Mutating a nanobody against ribosome-binding factor A

The target was ribosome-binding factor A from Chloroflexus aurantiacus, a bacterial protein that helps the small ribosomal subunit mature. The modelled site combined helices and loops, with nonpolar side chains set among charged ones.

Target sequence: MAKHRLQQVADTMQRVLGDVIQKELKDPRVGFATVTGVEVSADLQHAKVRISVMGSPEEREAAMAALQRARGFLRKRVAEEMSYMRFVPELHLIQDTSLDYTMHMDEVFRAIQHERLVNPPKLDDEQ

Starting nanobody: EVQLVESGGGVVQPGGSLRLSCVASRIPLRDNPVAWYRQTPGNQRDWLATINPWGDTAYADSVKGRFTVSRDNAKNTVYLQMNSLRPEDTALYYCRDRSSSYWGQGTLVTVSS

Predicted complex (target, then binder):
Amino acid sequence: MAKHRLQQVADTMQRVLGDVIQKELKDPRVGFATVTGVEVSADLQHAKVRISVMGSPEEREAAMAALQRARGFLRKRVAEEMSYMRFVPELHLIQDTSLDYTMHMDEVFRAIQHERLVNPPKLDDEQ
Amino acid sequence: EVQLVESGGGVVQPGGSLRLSCVASRIPLRDNPVAWYRQTPGNQRDWLATINPWGDTAYADSVKGRFTVSRDNAKNTVYLQMNSLRPEDTALYYCRDRSSSYWGQGTLVTVSS
């Protein structure tokens, strides 16, 4: 069993899925999704697809739901691009949350500034 | 480096309208999805609307029917048209494209009676 070939399959799938998500899925909810990794099982029957979505929790939830609904289309496109393979792995889409901490710290800083901007001293009672 | 600049905020009365602009200085926005967000004091940043390169749009339920996102590729600009504004729309508004790693300064919208 060639470990080198398994990694080549995973790398190709990552590129194909990334391109399809960005260039062919016209659902605007998936536009900020990025395929961050693909792991293919040794028997080539299953592929774990890690997806990072930049944005709010609502945006991330909407993107993952849209991608899950499009899973059949994604698998079809992989099959077409990798037609030299006799079978196409079943896709298991999972959310990659490894970048959330950095974005959270920026949001805390901006919230402090925002509060100072939108809550100026009220003078209504003294007009 | 990608720099997005929000503008068009201001003070309006309830029921009023504003159009916000999102301009990029270094890359064409025509090939990138662009999204609008807002943030109120003590809250997380809320997603509002997205427009993709094909012009398809999606909206959060809270603004659907009142806000419209659009794109003018000749001006490298994405707009957020906000109609029927309410006091609860008071917030700092941000845009972001796919390549952005950080938030901009935002543009302040104040809706007060």

All structures and binding effects described here were predicted by computation, and none was measured. Residues are numbered sequentially along each chain, without an antibody numbering scheme.

In the starting model, the nanobody's CDR1 loop lay against target G31 and F32, CDR2 against K23, K26 and P28, and CDR3 against residues including Q22 and M54. Its framework reached target E58, E59, R110, H114 and L117. Each candidate added one mutation to the template, meaning the best design so far, and was compared with it.

1. W54E, in CDR2, gave a poorer predicted binder. The tryptophan had rested against target K23 and K26, while the mutant could not be placed reliably. Glutamate might seem a natural partner for lysines, but a broad ring against their hydrocarbon stems was probably worth more than an opposite charge.

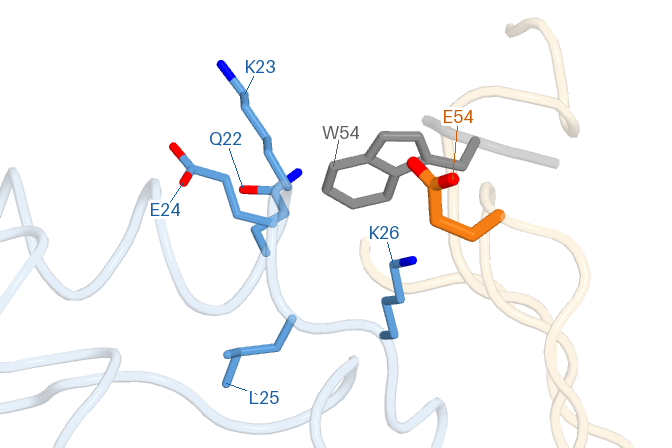
W54E near target K23 and K26, with the old side chain gray, the new one orange and target residues blue. Throughout, dashed lines are the polar contacts of just the one model drawn; some don't hold up in repeat predictions, and the text doesn't count them.

2. D56V, in CDR2, left predicted affinity about the same and was not kept. The nanobody shifted on the target, but valine touched target P28 as aspartate had. Making this contact nonpolar brought no evident benefit.

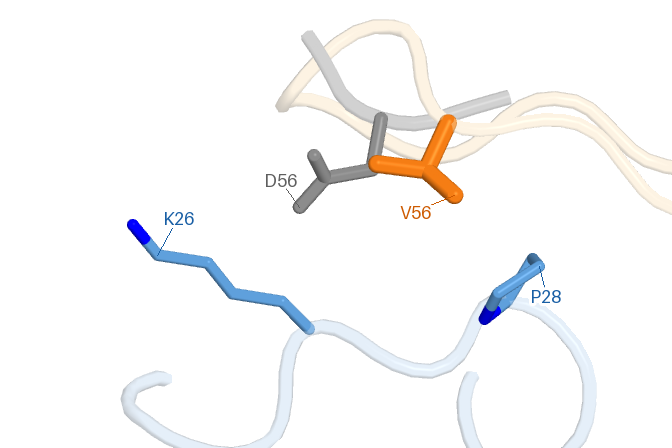
D56V beside target K26 and P28.

3. A58M, in CDR2, ranked lower. Alanine had sat against target P28, and with methionine no dependable binding arrangement emerged. The long, flexible side chain may have needed more room than this spot offered.

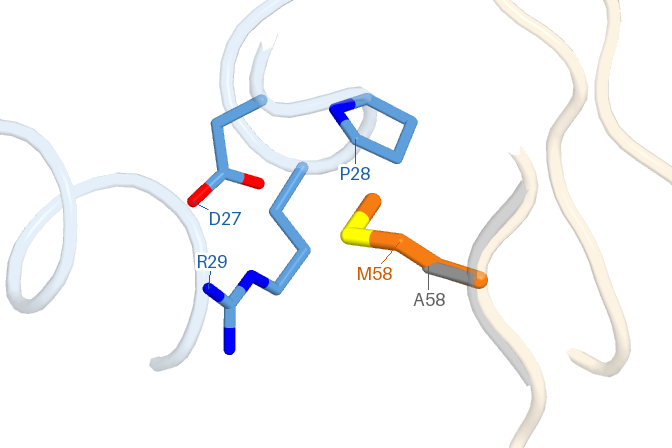
A58M laid onto the earlier design's pose, with target D27, P28 and R29.

4. A58V, in CDR2, was expected to enhance affinity greatly. Valine kept the contact with target P28 as the nanobody shifted position. Its short, branched side chain plausibly fitted the proline ring more fully than alanine, without methionine's length. This candidate became the template.

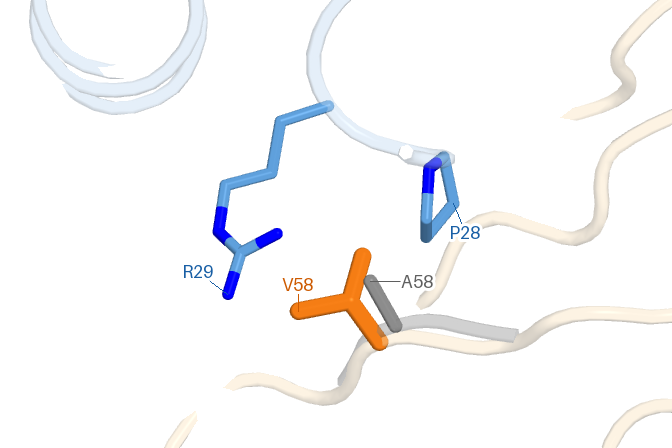
A58V beside target P28 and R29.

5. V58R, at the same position, made predicted affinity far lower. Valine's contact with target P28 gave way to an uncertain complex. Arginine was probably too long, like methionine, and its positive charge may have been unwelcome near target R29.

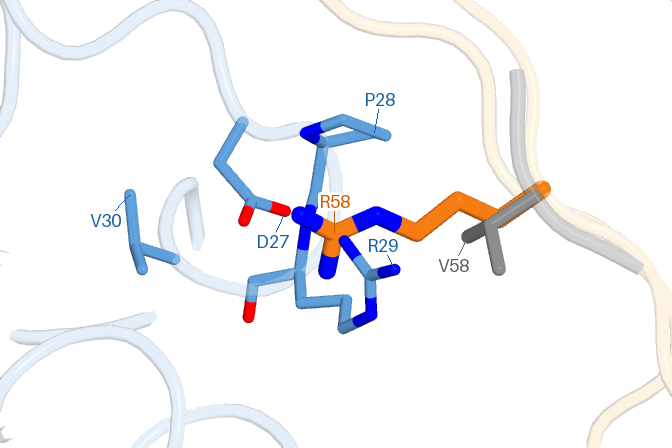
V58R laid onto the earlier design's pose, with target D27 through V30.

6. T50A, in CDR2, produced a much poorer predicted binder. This threonine, initially against target P28, lay against target F32 in the template. The mutant had no trustworthy placement, perhaps because alanine was too small to support the aromatic ring.

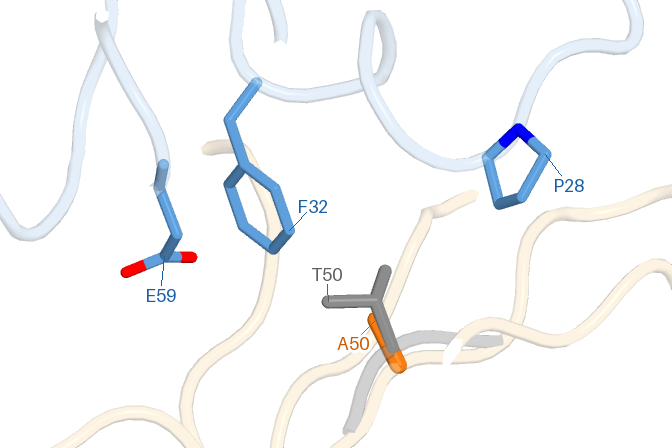
T50A laid onto the earlier design's pose, with target P28, F32 and E59.

7. N32E, in CDR1, ranked higher. Neither asparagine nor glutamate touched the target consistently, so although the nanobody shifted, direct contacts did not explain the gain. N32E joined A58V in the template.

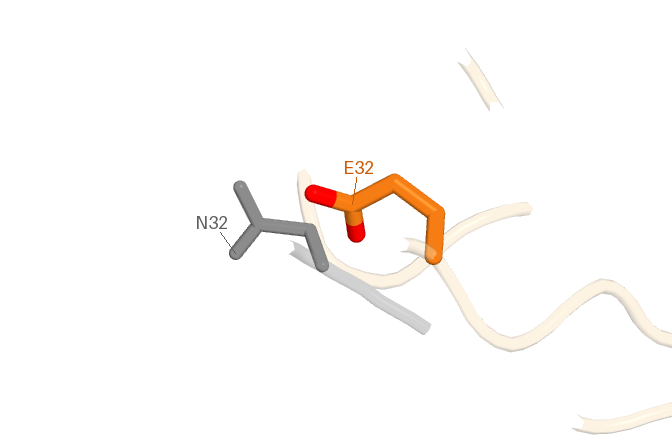
N32E, with no target residue close enough to be drawn.

8. D56N, in CDR2, gave a better predicted binder. Asparagine preserved the contact with target P28 and added a hydrogen bond to the backbone of target K26. Its amide can donate a hydrogen bond, which the side chains of charged aspartate and valine cannot, and this likely explained the difference. The template now carried N32E, D56N and A58V.

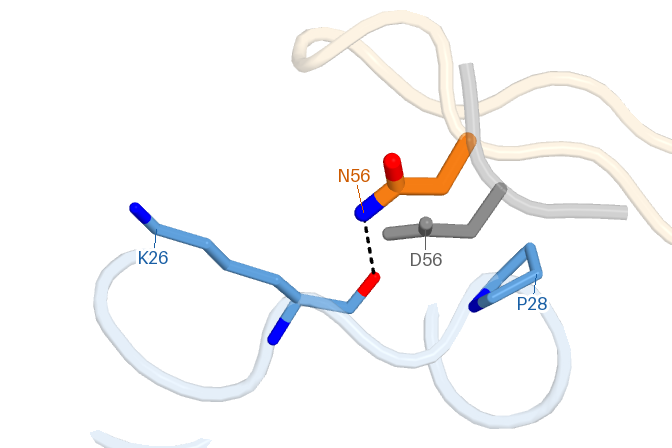
D56N beside target K26 and P28.

9. N52D, in CDR2, was expected to reduce affinity. Aspartate still touched target P28 but lacked asparagine's hydrogen bond to the backbone of target K26. Elsewhere, binder W54 lost contact with target L25, while binder T50 gained one with target P28. Mirroring position 56, the result suggested that this stretch of target backbone favored a donor over a negative charge.

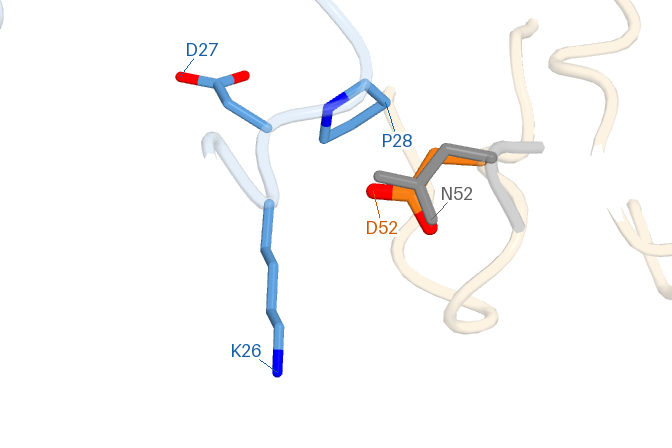
N52D beside target K26, D27 and P28.

10. S100N, in CDR3, ranked about level with the template, which was retained. Both serine and asparagine only grazed target M54, so exchanging these polar residues probably altered little at the interface.

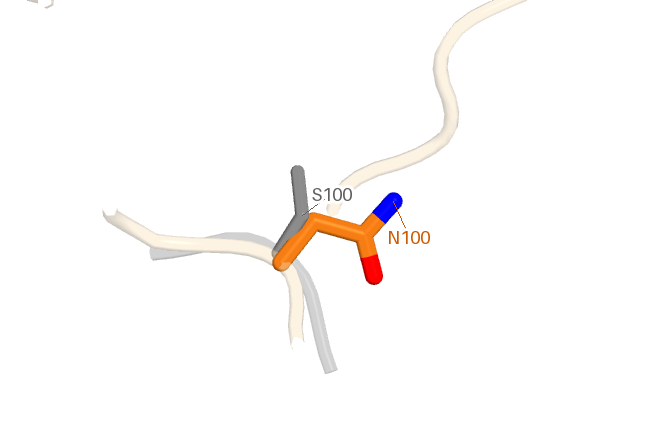
S100N, with no target residue near enough to appear.

11. W54R, in CDR2, ranked far lower. In the template, tryptophan spanned target K23, L25 and K26, whereas arginine yielded no credible complex. Repulsion from the lysines may have contributed. Since glutamate had also ranked lower, however, loss of the aromatic surface was the likelier shared cause.

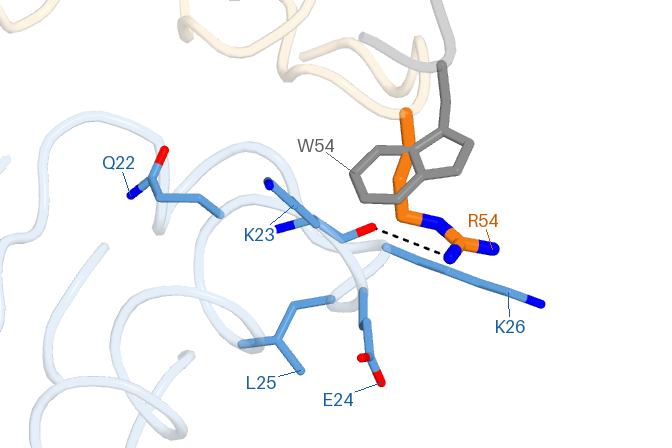
W54R beside target Q22 through K26.

12. V34T, in CDR1, made no appreciable difference to predicted affinity and was set aside. Valine and threonine have similar shapes, and each merely brushed target F32. So marginal a contact apparently tolerated a hydroxyl group.

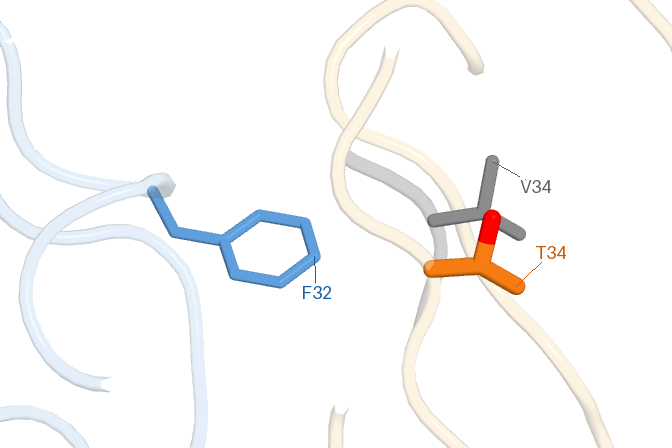
V34T near target F32.

13. R30K, in CDR1, gave a comparable predicted binder and was not adopted. The exchange preserved the positive charge, and neither side chain had a persistent partner on the target.

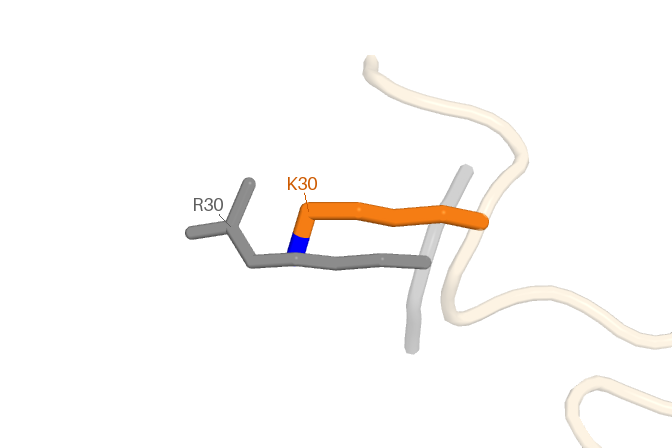
R30K, with no target residue close enough to be shown.

14. D97S, in CDR3, left the ranking essentially unchanged, so the template stood. Both residues made only glancing contact with target F32 and M54. The aspartate's charge therefore seemed dispensable.

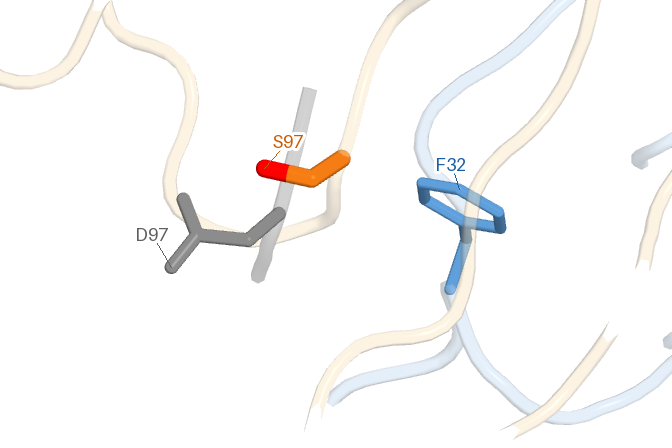
D97S near target F32.

15. V58A, in CDR2, was expected to reduce affinity sharply. Alanine touched target P28 and R29 just as valine did, so the identity of the partners did not explain the loss. Valine presumably filled the space between the proteins better. This reversal confirmed that its predicted advantage persisted alongside N32E and D56N.

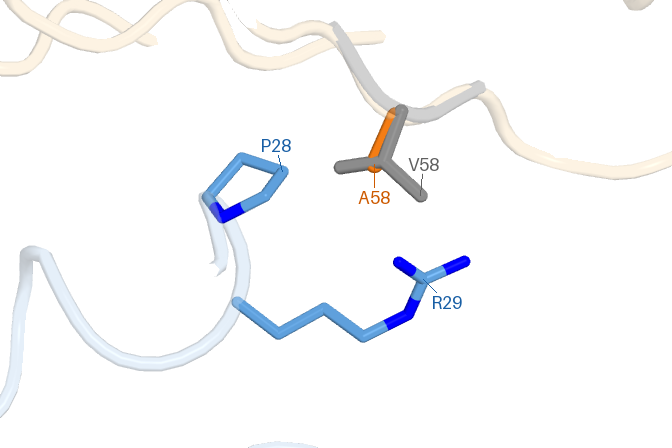
V58A with the old binder laid onto the new pose, beside target P28 and R29.

16. P33L, in CDR1, made a far poorer predicted binder. Both residues lay against target G31 and F32, leaving no obvious cause in the contacts. Proline restricts the backbone and may have held CDR1 in a suitable shape, or leucine may have fitted less neatly.

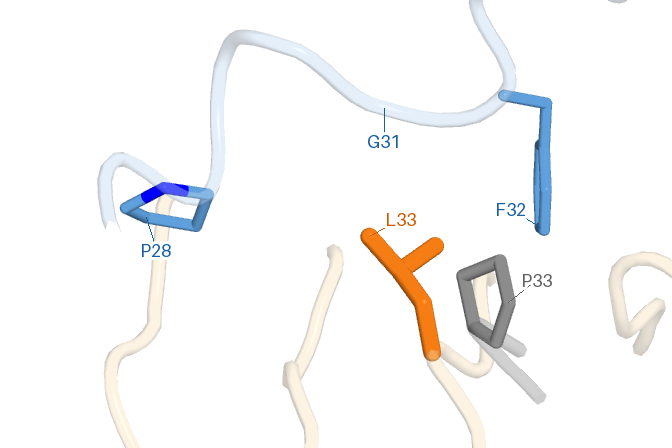
P33L beside target P28, G31 and F32.

17. With R98I, in CDR3, predicted affinity was much lower. Arginine had hydrogen-bonded to target Q22 and lain against both Q22 and F32, while the mutant's placement was uncertain. Isoleucine offered nonpolar surface but lacked the reach and polar tip that probably let arginine serve both partners.

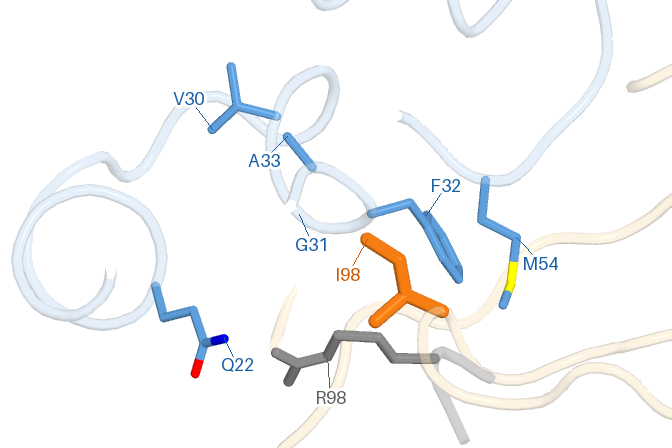
R98I laid onto the earlier design's pose, with target residues including Q22, F32 and M54.

18. V58K, in CDR2, ranked far lower. Valine had nestled against target P28 and R29, and the lysine mutant could not be positioned convincingly. As with methionine and arginine, excess length was a plausible cause, perhaps compounded by positive charge near target R29.

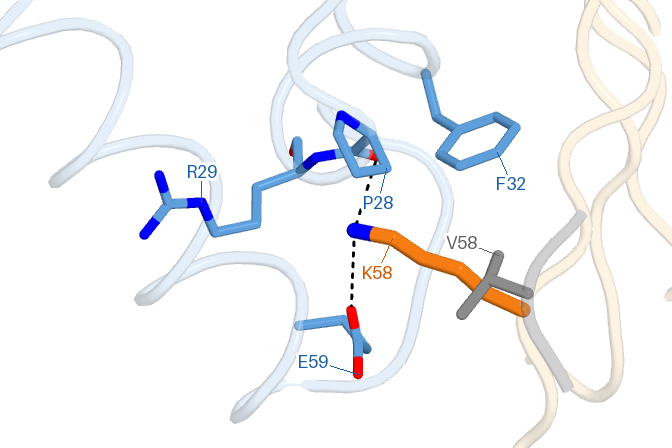
V58K with target P28, R29, F32 and E59.

19. T57A, in CDR2, was expected to leave affinity roughly unchanged and was not carried forward. Either residue only skimmed target P28, suggesting that this side chain contributed little. Binder T50 gained a contact with target F32, without an evident net benefit.

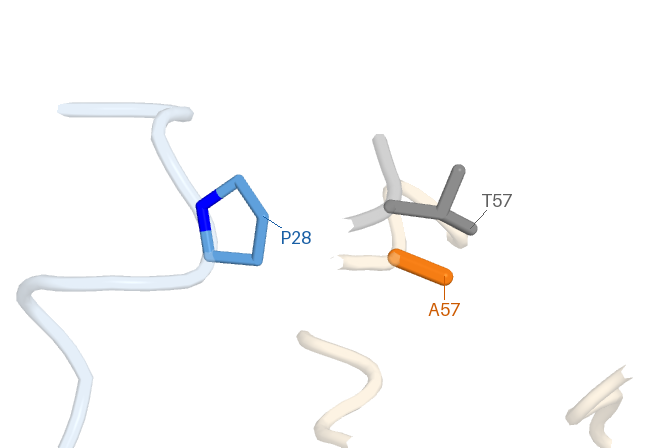
T57A near target P28.

The best design overall was candidate 8, which combined N32E, D56N and A58V. It was a far better predicted binder than the starting nanobody, and its interface was modelled with confidence.

Final nanobody: EVQLVESGGGVVQPGGSLRLSCVASRIPLRDEPVAWYRQTPGNQRDWLATINPWGNTVYADSVKGRFTVSRDNAKNTVYLQMNSLRPEDTALYYCRDRSSSYWGQGTLVTVSS

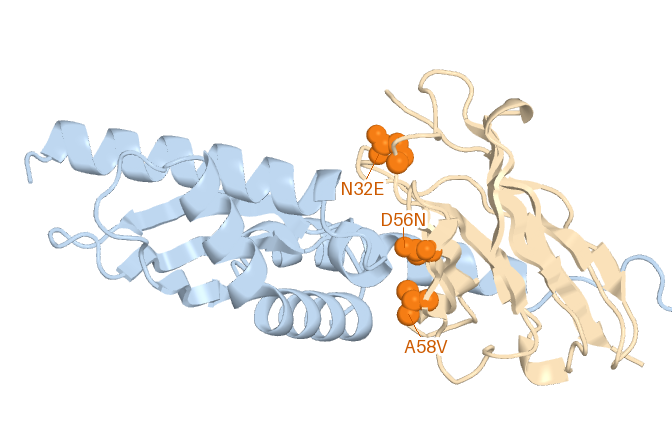
The final complex, with the target pale blue, the binder pale orange and the side chains changed by N32E, D56N and A58V as orange spheres.

The predictions favored a binder whose CDR2 fitted closely against target K23 through R29. At binder position 58, valine suited target P28 and R29, outranking both smaller and longer side chains. Position 54 favored tryptophan across target K23, L25 and K26, while positions 52 and 56 favored asparagines that hydrogen-bonded to the backbone of target K26. Binder P33 against target G31 and F32, binder R98 against target Q22 and F32, and binder T50 were each far preferable to the one alternative tried. Binder E32 also helped, for reasons the contacts did not reveal.

Framework contacts with target E58, E59 and the helix from R110 to V118 completed the modelled interface but were not tested. Binder positions 30, 34, 57, 97 and 100 each tolerated the one substitution made there. The changes to avoid, according to the predictions, were alanine or a long side chain at binder position 58, a charged replacement for W54, aspartate at 52, and the loss of P33, T50 or R98.